# Nanobody variants against a Verruc_Plancto-restricted protein

The target is a Verruc_Plancto-restricted protein from Verrucomicrobiota.

Target sequence: MQKIGFAEALESIVASDTRYQREAYIFLRDALDYTTKQQKKAKGTTVRHVSGPELLDGVRHYALKEFGPMVLTVFDNWGIRSTEDIGHMVFNLINAGIFGKTDEDSIEDFKNIYDFREAFVKPFAPEKKVEAPKHLPAPKTV

Starting nanobody: EVQLVESGGGVVQPGGSLRLSCAASGFPVNSRNMYWYRQAAGIERELIASILRSGTTLYVDSVKGRFTISRDNSENTMYLQMNSLRAEDTGLYYCTALPEDLEELLEDGGLYWGQGTLVTVSS

Structure prediction before any mutation:
């Protein structure tokens, strides 16, 4: 049984760790919910535990769905610059009793799992540059 | 099925204003994240403004305070109000929308795109 609610835990967390915004933790909770729902669809049953890499994959997909090409701008405003930052936030929520932990959970599961530009910028880059508009008609000499 | 048609581009003096429109068909404008991009000659397309499904708006620094993205559900149209225009705002402006299907987003590399509307800021 949790002794304090999510909002109260967030107040304590952001007061003690100033790297990440409150909105980032709300996003992470929602990303876990998304990840759990996607795994339930694929496996046909409720998943009891989501690993660090599984959560990180869910974070990638959920962020793209929620913010599209703006993910890096949003994440930078929130203080999230790498997969390790997500790991720090996960462990803050674990230490506050909001997220569950197993003996297999480690911050090392979050280090260098994927590159943010590859994950959030590259999907929206065209394979070829779109040429700048060059269809200005030449002035007529008449 | 999904179509985006921009309009409202033209020639305007520095310091002037324009409002771009993006008429959407195939989906309600409030059902998806939508974005404005622009492209100047010789430069890659750049994201400049976003309106999320929630109504939250986000801007890059170069347009913040001068441009306002909005939408009108009754006309099924997204807008970009551009004020205090500068020569560097000259370019082709694209309306875009995020696909609802994540596999389409990841496999096809993108967004739905309009054809663009040209904005020229010159004295």
């Amino acid at each position: 049984m949790q002794k304090i609610g999510f909002a109260e835990a967030l107040e304590s967390i952001v007061a003690s760790d100033t790297r990440y915004q409150r909105e980032a933790y709300i996003f992470l909770r929602d990303a876990l919910d998304y990840t759990t729902k996607q795994q339930k669809k694929a496996k046909g049953t409720t998943v009891r535990h989501v690993s660090g890499p599984e959560l990180l994959d869910g974070v990638r997909h959920y962020a793209l769905k929620e913010f599209g090409p703006m993910v890096l701008t949003v994440f930078d405003n929130w203080g999230i610059r790498s997969t390790e930052d997500i790991g720090h936030m996960v462990f803050n929520l674990i230490n506050a009793g909001i997220f569950g932990k197993t003996d297999e959970d480690s911050i090392e599961d979050f280090k260098n799992i994927y590159d943010f530009r590859e994950a959030f910028v590259k999907p929206f880059a065209p394979e070829k540059k779109v040429e700048a508009p060059k269809h200005l008609p030449a002035p007529k000499t008449v | 099925e999904v179509q985006l048609v921009e309009s409202g581009g033209g020639v305007v003096q520095p310091g002037g204003s324009l409002r771009l429109s993006c008429a959407a068909s195939g989906f309600p404008v409030n059902s998806r994240n939508m974005y404005w991009y622009r492209q100047a000659a010789g430069i890659e397309r750049e994201l400049i403004a976003s309106i999320l499904r929630s109504g939250t708006t986000l801007y890059v620094d170069s347009v913040k305070g001068r441009f306002t993205i909005s939408r009108d559900n009754s006309e099924n149209t997204m807008y970009l109000q551009m004020n205090s225009l500068r020569a560097e705002d000259t370019g082709l402006y694209y309306c875009t929308a995020l696909p609802e299907d994540l596999e389409e987003l990841l496999e096809d590399g993108g967004l739905y795109w309009g054809q663009g509307t040209l904005v020229t800021v010159s004295s």

Nothing here was measured experimentally; all structures and binding effects are computational predictions.

## Across the CDR loops

S50F replaces the nanobody's small, polar Ser50, in CDR2, with an aromatic residue. The starting design has no reliable placement on the target, so the serine's partners are unknown. The mutant is inferior by the score, and the start remains the baseline. It has no dependable pose either, leaving no contacts to explain the result.

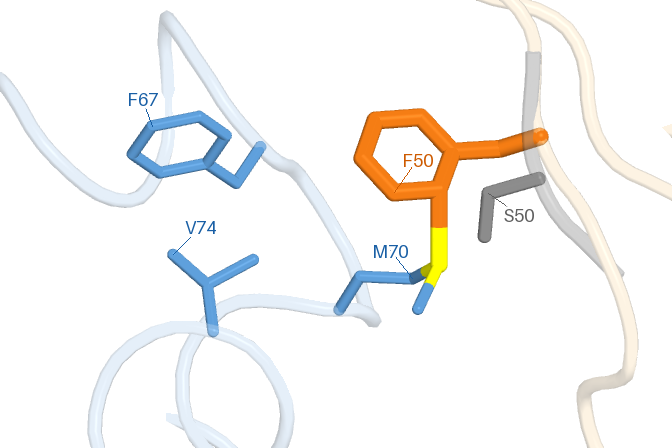
S50F, with the old side chain in gray, the new one in orange and target residues Phe67, Met70 and Val74 in blue. The close-ups each come from a single predicted structure, whose polar contacts are dashed; the description keeps to bonds found in a majority of the models.

L98M exchanges Leu98 in CDR3, whose contacts are likewise undefined, for methionine. The two designs are about level by the score, so leucine stays. The pose is still uncertain, though similar size and hydrophobicity may make these residues roughly interchangeable here.

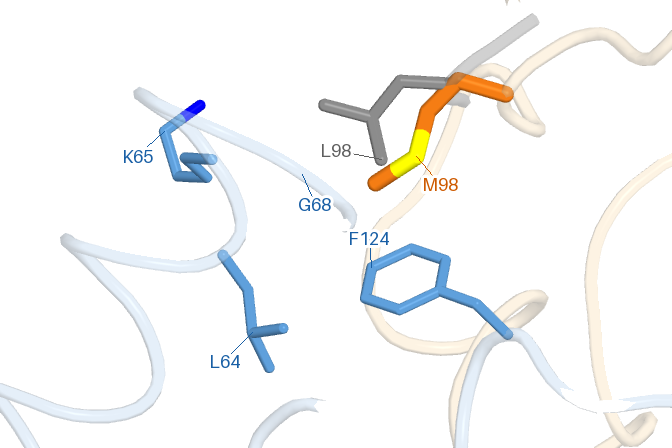
L98M beside target residues Leu64, Lys65, Gly68 and Phe124.

L105F puts a ring in place of Leu105, another CDR3 residue without assignable partners. This mutant is expected to be a weaker binder and is set aside. With the complex still unresolved, a poor fit for the larger side chain is only a guess.

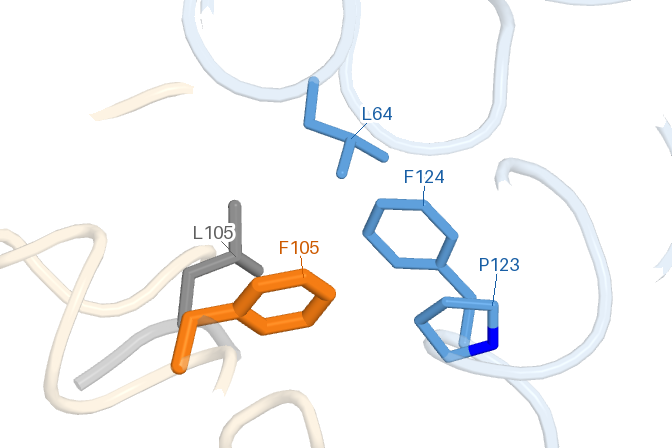
L105F with the target's Leu64, Pro123 and Phe124.

In CDR1, N33P substitutes proline for Asn33, again with no known contacts. The mutant is superior by the score and becomes the baseline. The nanobody now takes a definite pose, in which Pro33 just grazes target Glu66. So light a contact hardly explains the gain; proline restricts the backbone and may hold the loop in a suitable shape.

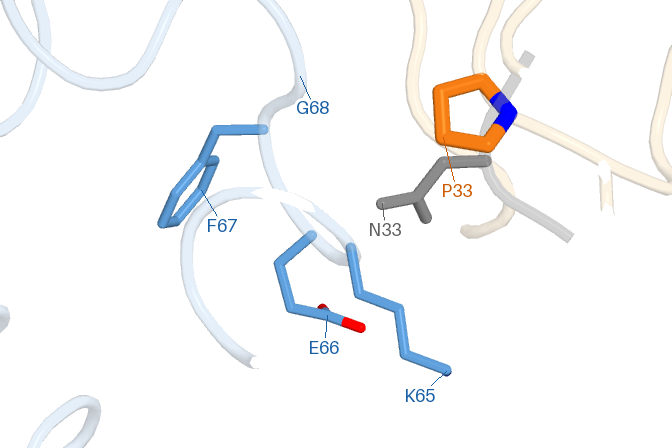
N33P near target residues Lys65, Glu66, Phe67 and Gly68.

## CDR3 at the target's Pro69 and Phe124

L111T introduces a smaller, more polar residue where Leu111 of CDR3 rests against target Pro69 and Phe124. The result is expected to be a much weaker binder, and leucine is retained. The pose becomes unreliable, plausibly because threonine offers too little nonpolar surface to cover the two rings.

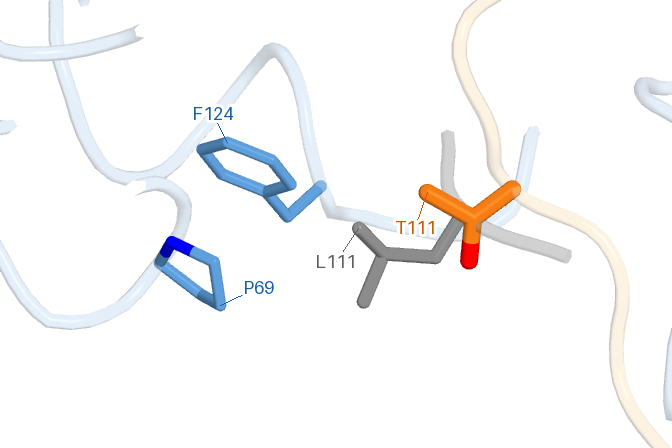
L111T laid onto the earlier design's pose, with target Pro69 and Phe124.

## The CDR2 face

L52F enlarges Leu52, which lies against target Phe67. By the score this mutant is far superior, making N33P/L52F the baseline. The nanobody shifts, and Phe52 reaches target Met70 and Val74 as well as Phe67, suggesting that the broad ring covers this hydrophobic patch more fully. Target Lys65 also gains a hydrogen bond to the backbone of nanobody Glu100 and is no longer close to the like charge of nanobody Arg53. Both changes may contribute.

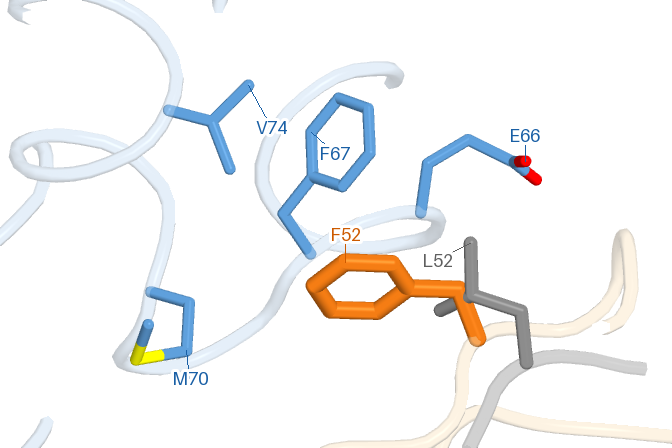
L52F among target residues Glu66, Phe67, Met70 and Val74.

S50A removes the hydroxyl from Ser50, which in this baseline only brushes target Met70. The mutant is inferior by the score and is dropped. Ala50 does settle against Met70, but the pose moves and nanobody Phe52 loses target Val74. The closer local contact may come at the expense of a more useful one.

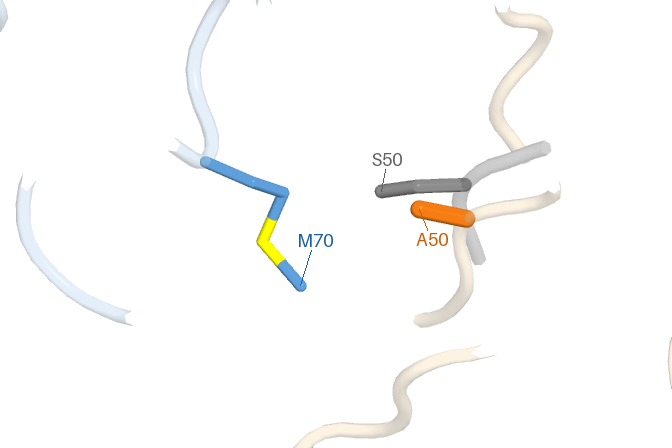
S50A next to target Met70.

## The hydrophobic face of CDR3

L98W places tryptophan where Leu98 nestles against target Lys65, Gly68 and Phe124. A much weaker binder is expected, so the baseline stands. Trp98 contacts target Leu64 instead, and in the altered pose nanobody Arg45 meets target Pro126 while nanobody Leu102 meets Lys65. However, nanobody Tyr35 loses its hydrogen bond to the target's Phe67 backbone, and Phe52 leaves target Met70 and Val74. The bulky indole probably levers these contacts apart.

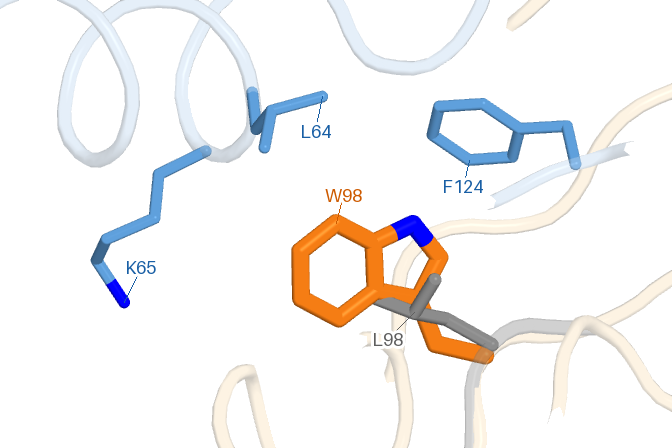
L98W with target Leu64, Lys65 and Phe124, the old binder laid onto the new pose.

L98Y offers tyrosine to the same site, where leucine touches target Lys65, Gly68 and Phe124. It is far inferior by the score, and Leu98 stays. Tyr98 hydrogen-bonds to the backbone of target Leu64 and lies against Gly68, but the nanobody is displaced. Its Tyr35 again loses the hydrogen bond, its Phe52 loses target Val74, and its Arg53 loses a salt bridge to target Glu66. Since methionine is tolerated, albeit in the starting design, the position appears to want a moderate, nonaromatic side chain.

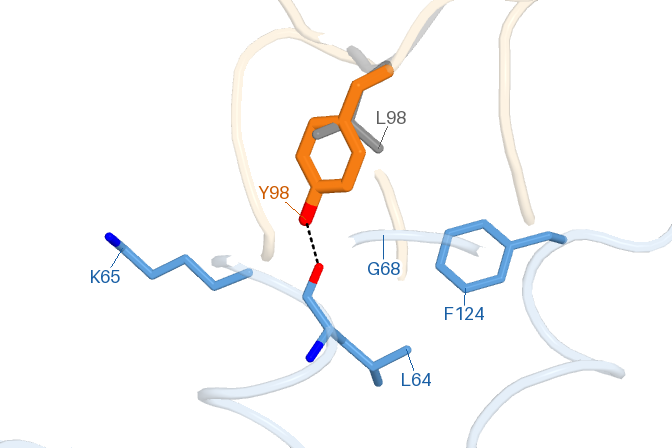
L98Y with target Leu64, Lys65, Gly68 and Phe124, the old binder laid onto the new pose.

L111D brings a negative charge to the spot where Leu111 covers target Pro69 and Phe124. This mutant is expected to be a far weaker binder and is not kept. As with threonine, no trustworthy pose emerges. Burying a carboxylate against nonpolar rings would be costly, and both substitutions point to a need for hydrophobic bulk.

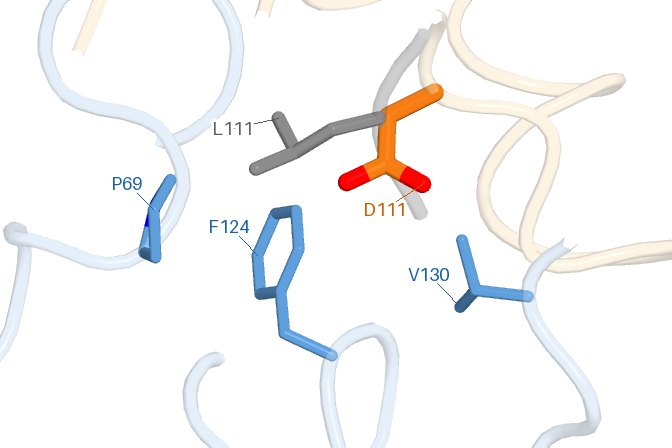
L111D laid onto the earlier design's pose, with target Pro69, Phe124 and Val130.

L106G strips away the side chain of Leu106, which leans on target Pro123. Predicted binding is essentially unchanged, and the baseline keeps its leucine. Gly106 has no persistent partner, and as the pose adjusts, target Lys65 trades its hydrogen bond with nanobody Glu100 for packing with nanobody Leu102. The Pro123 contact may be dispensable, or the rearrangement may compensate for it.

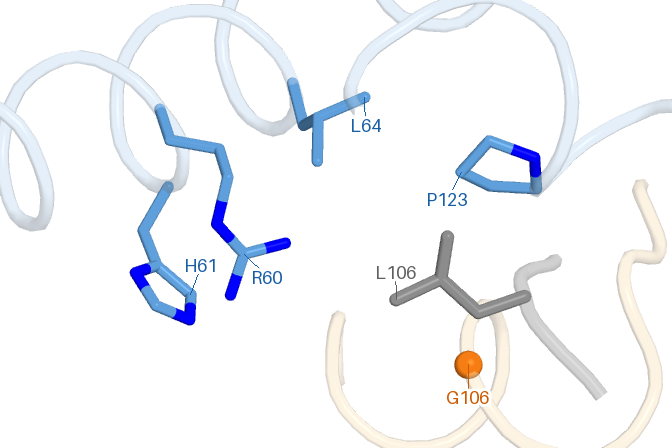
L106G near target residues Arg60, His61, Leu64 and Pro123.

## CDR2 at the target's Met70

S50Y keeps a hydroxyl but mounts it on a ring, where Ser50 lightly touches target Met70. The mutant is far inferior by the score, so serine remains. The nanobody can no longer be placed with confidence. Taken with phenylalanine and alanine, this suggests a site with little room, where serine's polarity may also matter.

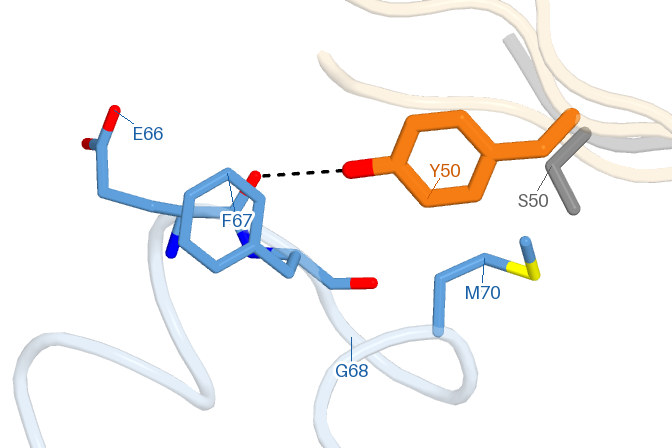
S50Y with the target's Glu66, Phe67, Gly68 and Met70.

## CDR3 and the target's C-terminal region

G109M adds a long side chain at Gly109, which makes only glancing contact with target Pro123. It is expected to give a weaker binder and is left behind. The pose changes, and Met109 finds no stable partner. The loop may be giving up glycine's backbone freedom for nothing in return.

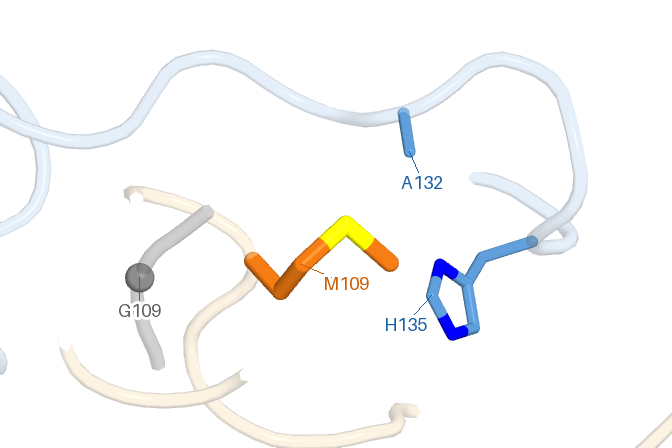
G109M with target Ala132 and His135, the old binder laid onto the new pose.

Y112M replaces Tyr112, which has no consistent contact with the target in this baseline. By the score the mutant is far inferior, and tyrosine is retained. Met112 makes no lasting contact either, while the hydrogen bond from the nanobody's Glu100 backbone to target Lys65 disappears. Direct contacts do not explain so large an effect; the ring may support the shape of CDR3.

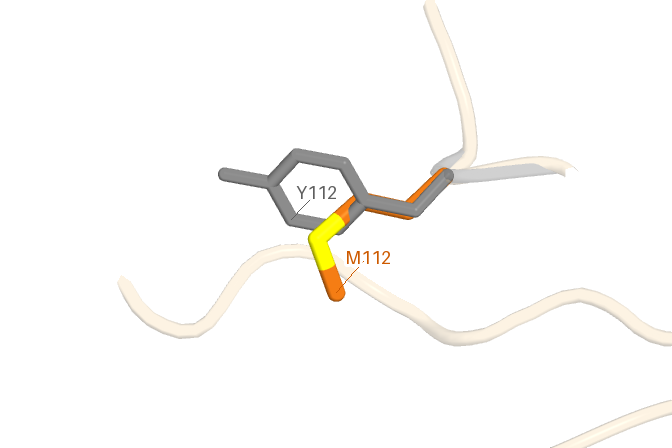
Y112M, with the old binder laid onto the new pose and no target residue close enough to draw.

L105I moves the branch point of Leu105, which sits against target Phe124. The mutant is expected to be a stronger binder and becomes the baseline. In a shifted pose, Ile105 keeps Phe124 and adds target Lys65, while nanobody Tyr112 now meets target His135. Isoleucine may fit better between the phenyl ring and lysine's aliphatic stem. Given phenylalanine's result in the starting design, shape seems more useful here than added bulk.

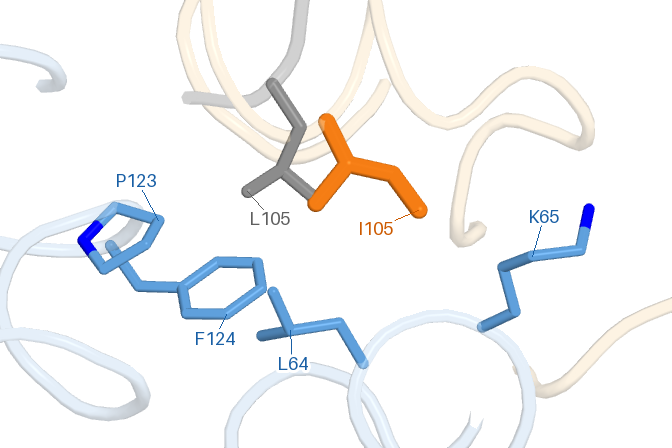
L105I among target residues Leu64, Lys65, Pro123 and Phe124.

## The interface as a whole

The best design is N33P/L52F/L105I, which is far superior to the start by the score and has a confidently predicted interface.

Its sequence: EVQLVESGGGVVQPGGSLRLSCAASGFPVNSRPMYWYRQAAGIERELIASIFRSGTTLYVDSVKGRFTISRDNSENTMYLQMNSLRAEDTGLYYCTALPEDLEEILEDGGLYWGQGTLVTVSS

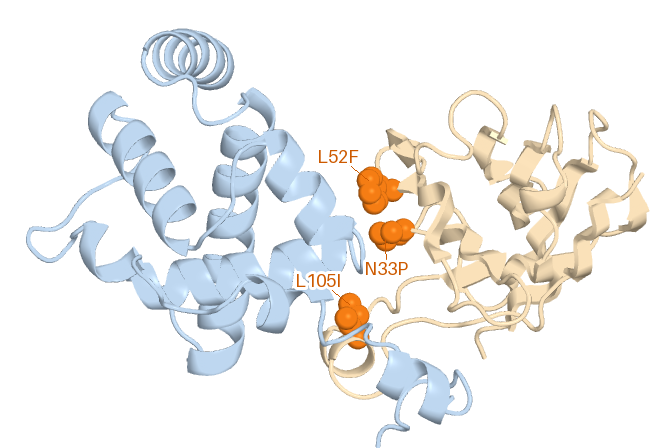
The whole final complex, with the target in pale blue, the nanobody in pale orange and the side chains that differ from the start as orange spheres.

The predictions favor a binder that covers two neighboring hydrophobic patches. On the target's Phe67, Met70 and Val74, they prefer phenylalanine at nanobody position 52, with the nanobody's Tyr35, Leu47 and Leu58 also gathering around Met70. Around target Phe124, Pro69 and Lys65, they favor medium-sized aliphatic side chains from CDR3: Leu98, Ile105 and Leu111.

Polar contacts complete the modelled interface. Nanobody Tyr35 and Asp108 hydrogen-bond to the target backbone at Phe67 and Ala138, and the Glu100 backbone bonds to target Lys65. Nanobody Arg53 and Glu103 form salt bridges with target Glu66 and Lys140. None of these nanobody residues is substituted here, so their individual worth is untested.

The predictions also favor Pro33, Ser50, Gly109 and Tyr112 in the nanobody, perhaps for fit and loop shape, whereas Leu106 can lose its side chain with little effect. They disfavor aromatic rings at positions 50, 98 and 105, small polar or charged residues at 111, and local contacts gained by pulling Phe52 off part of its patch.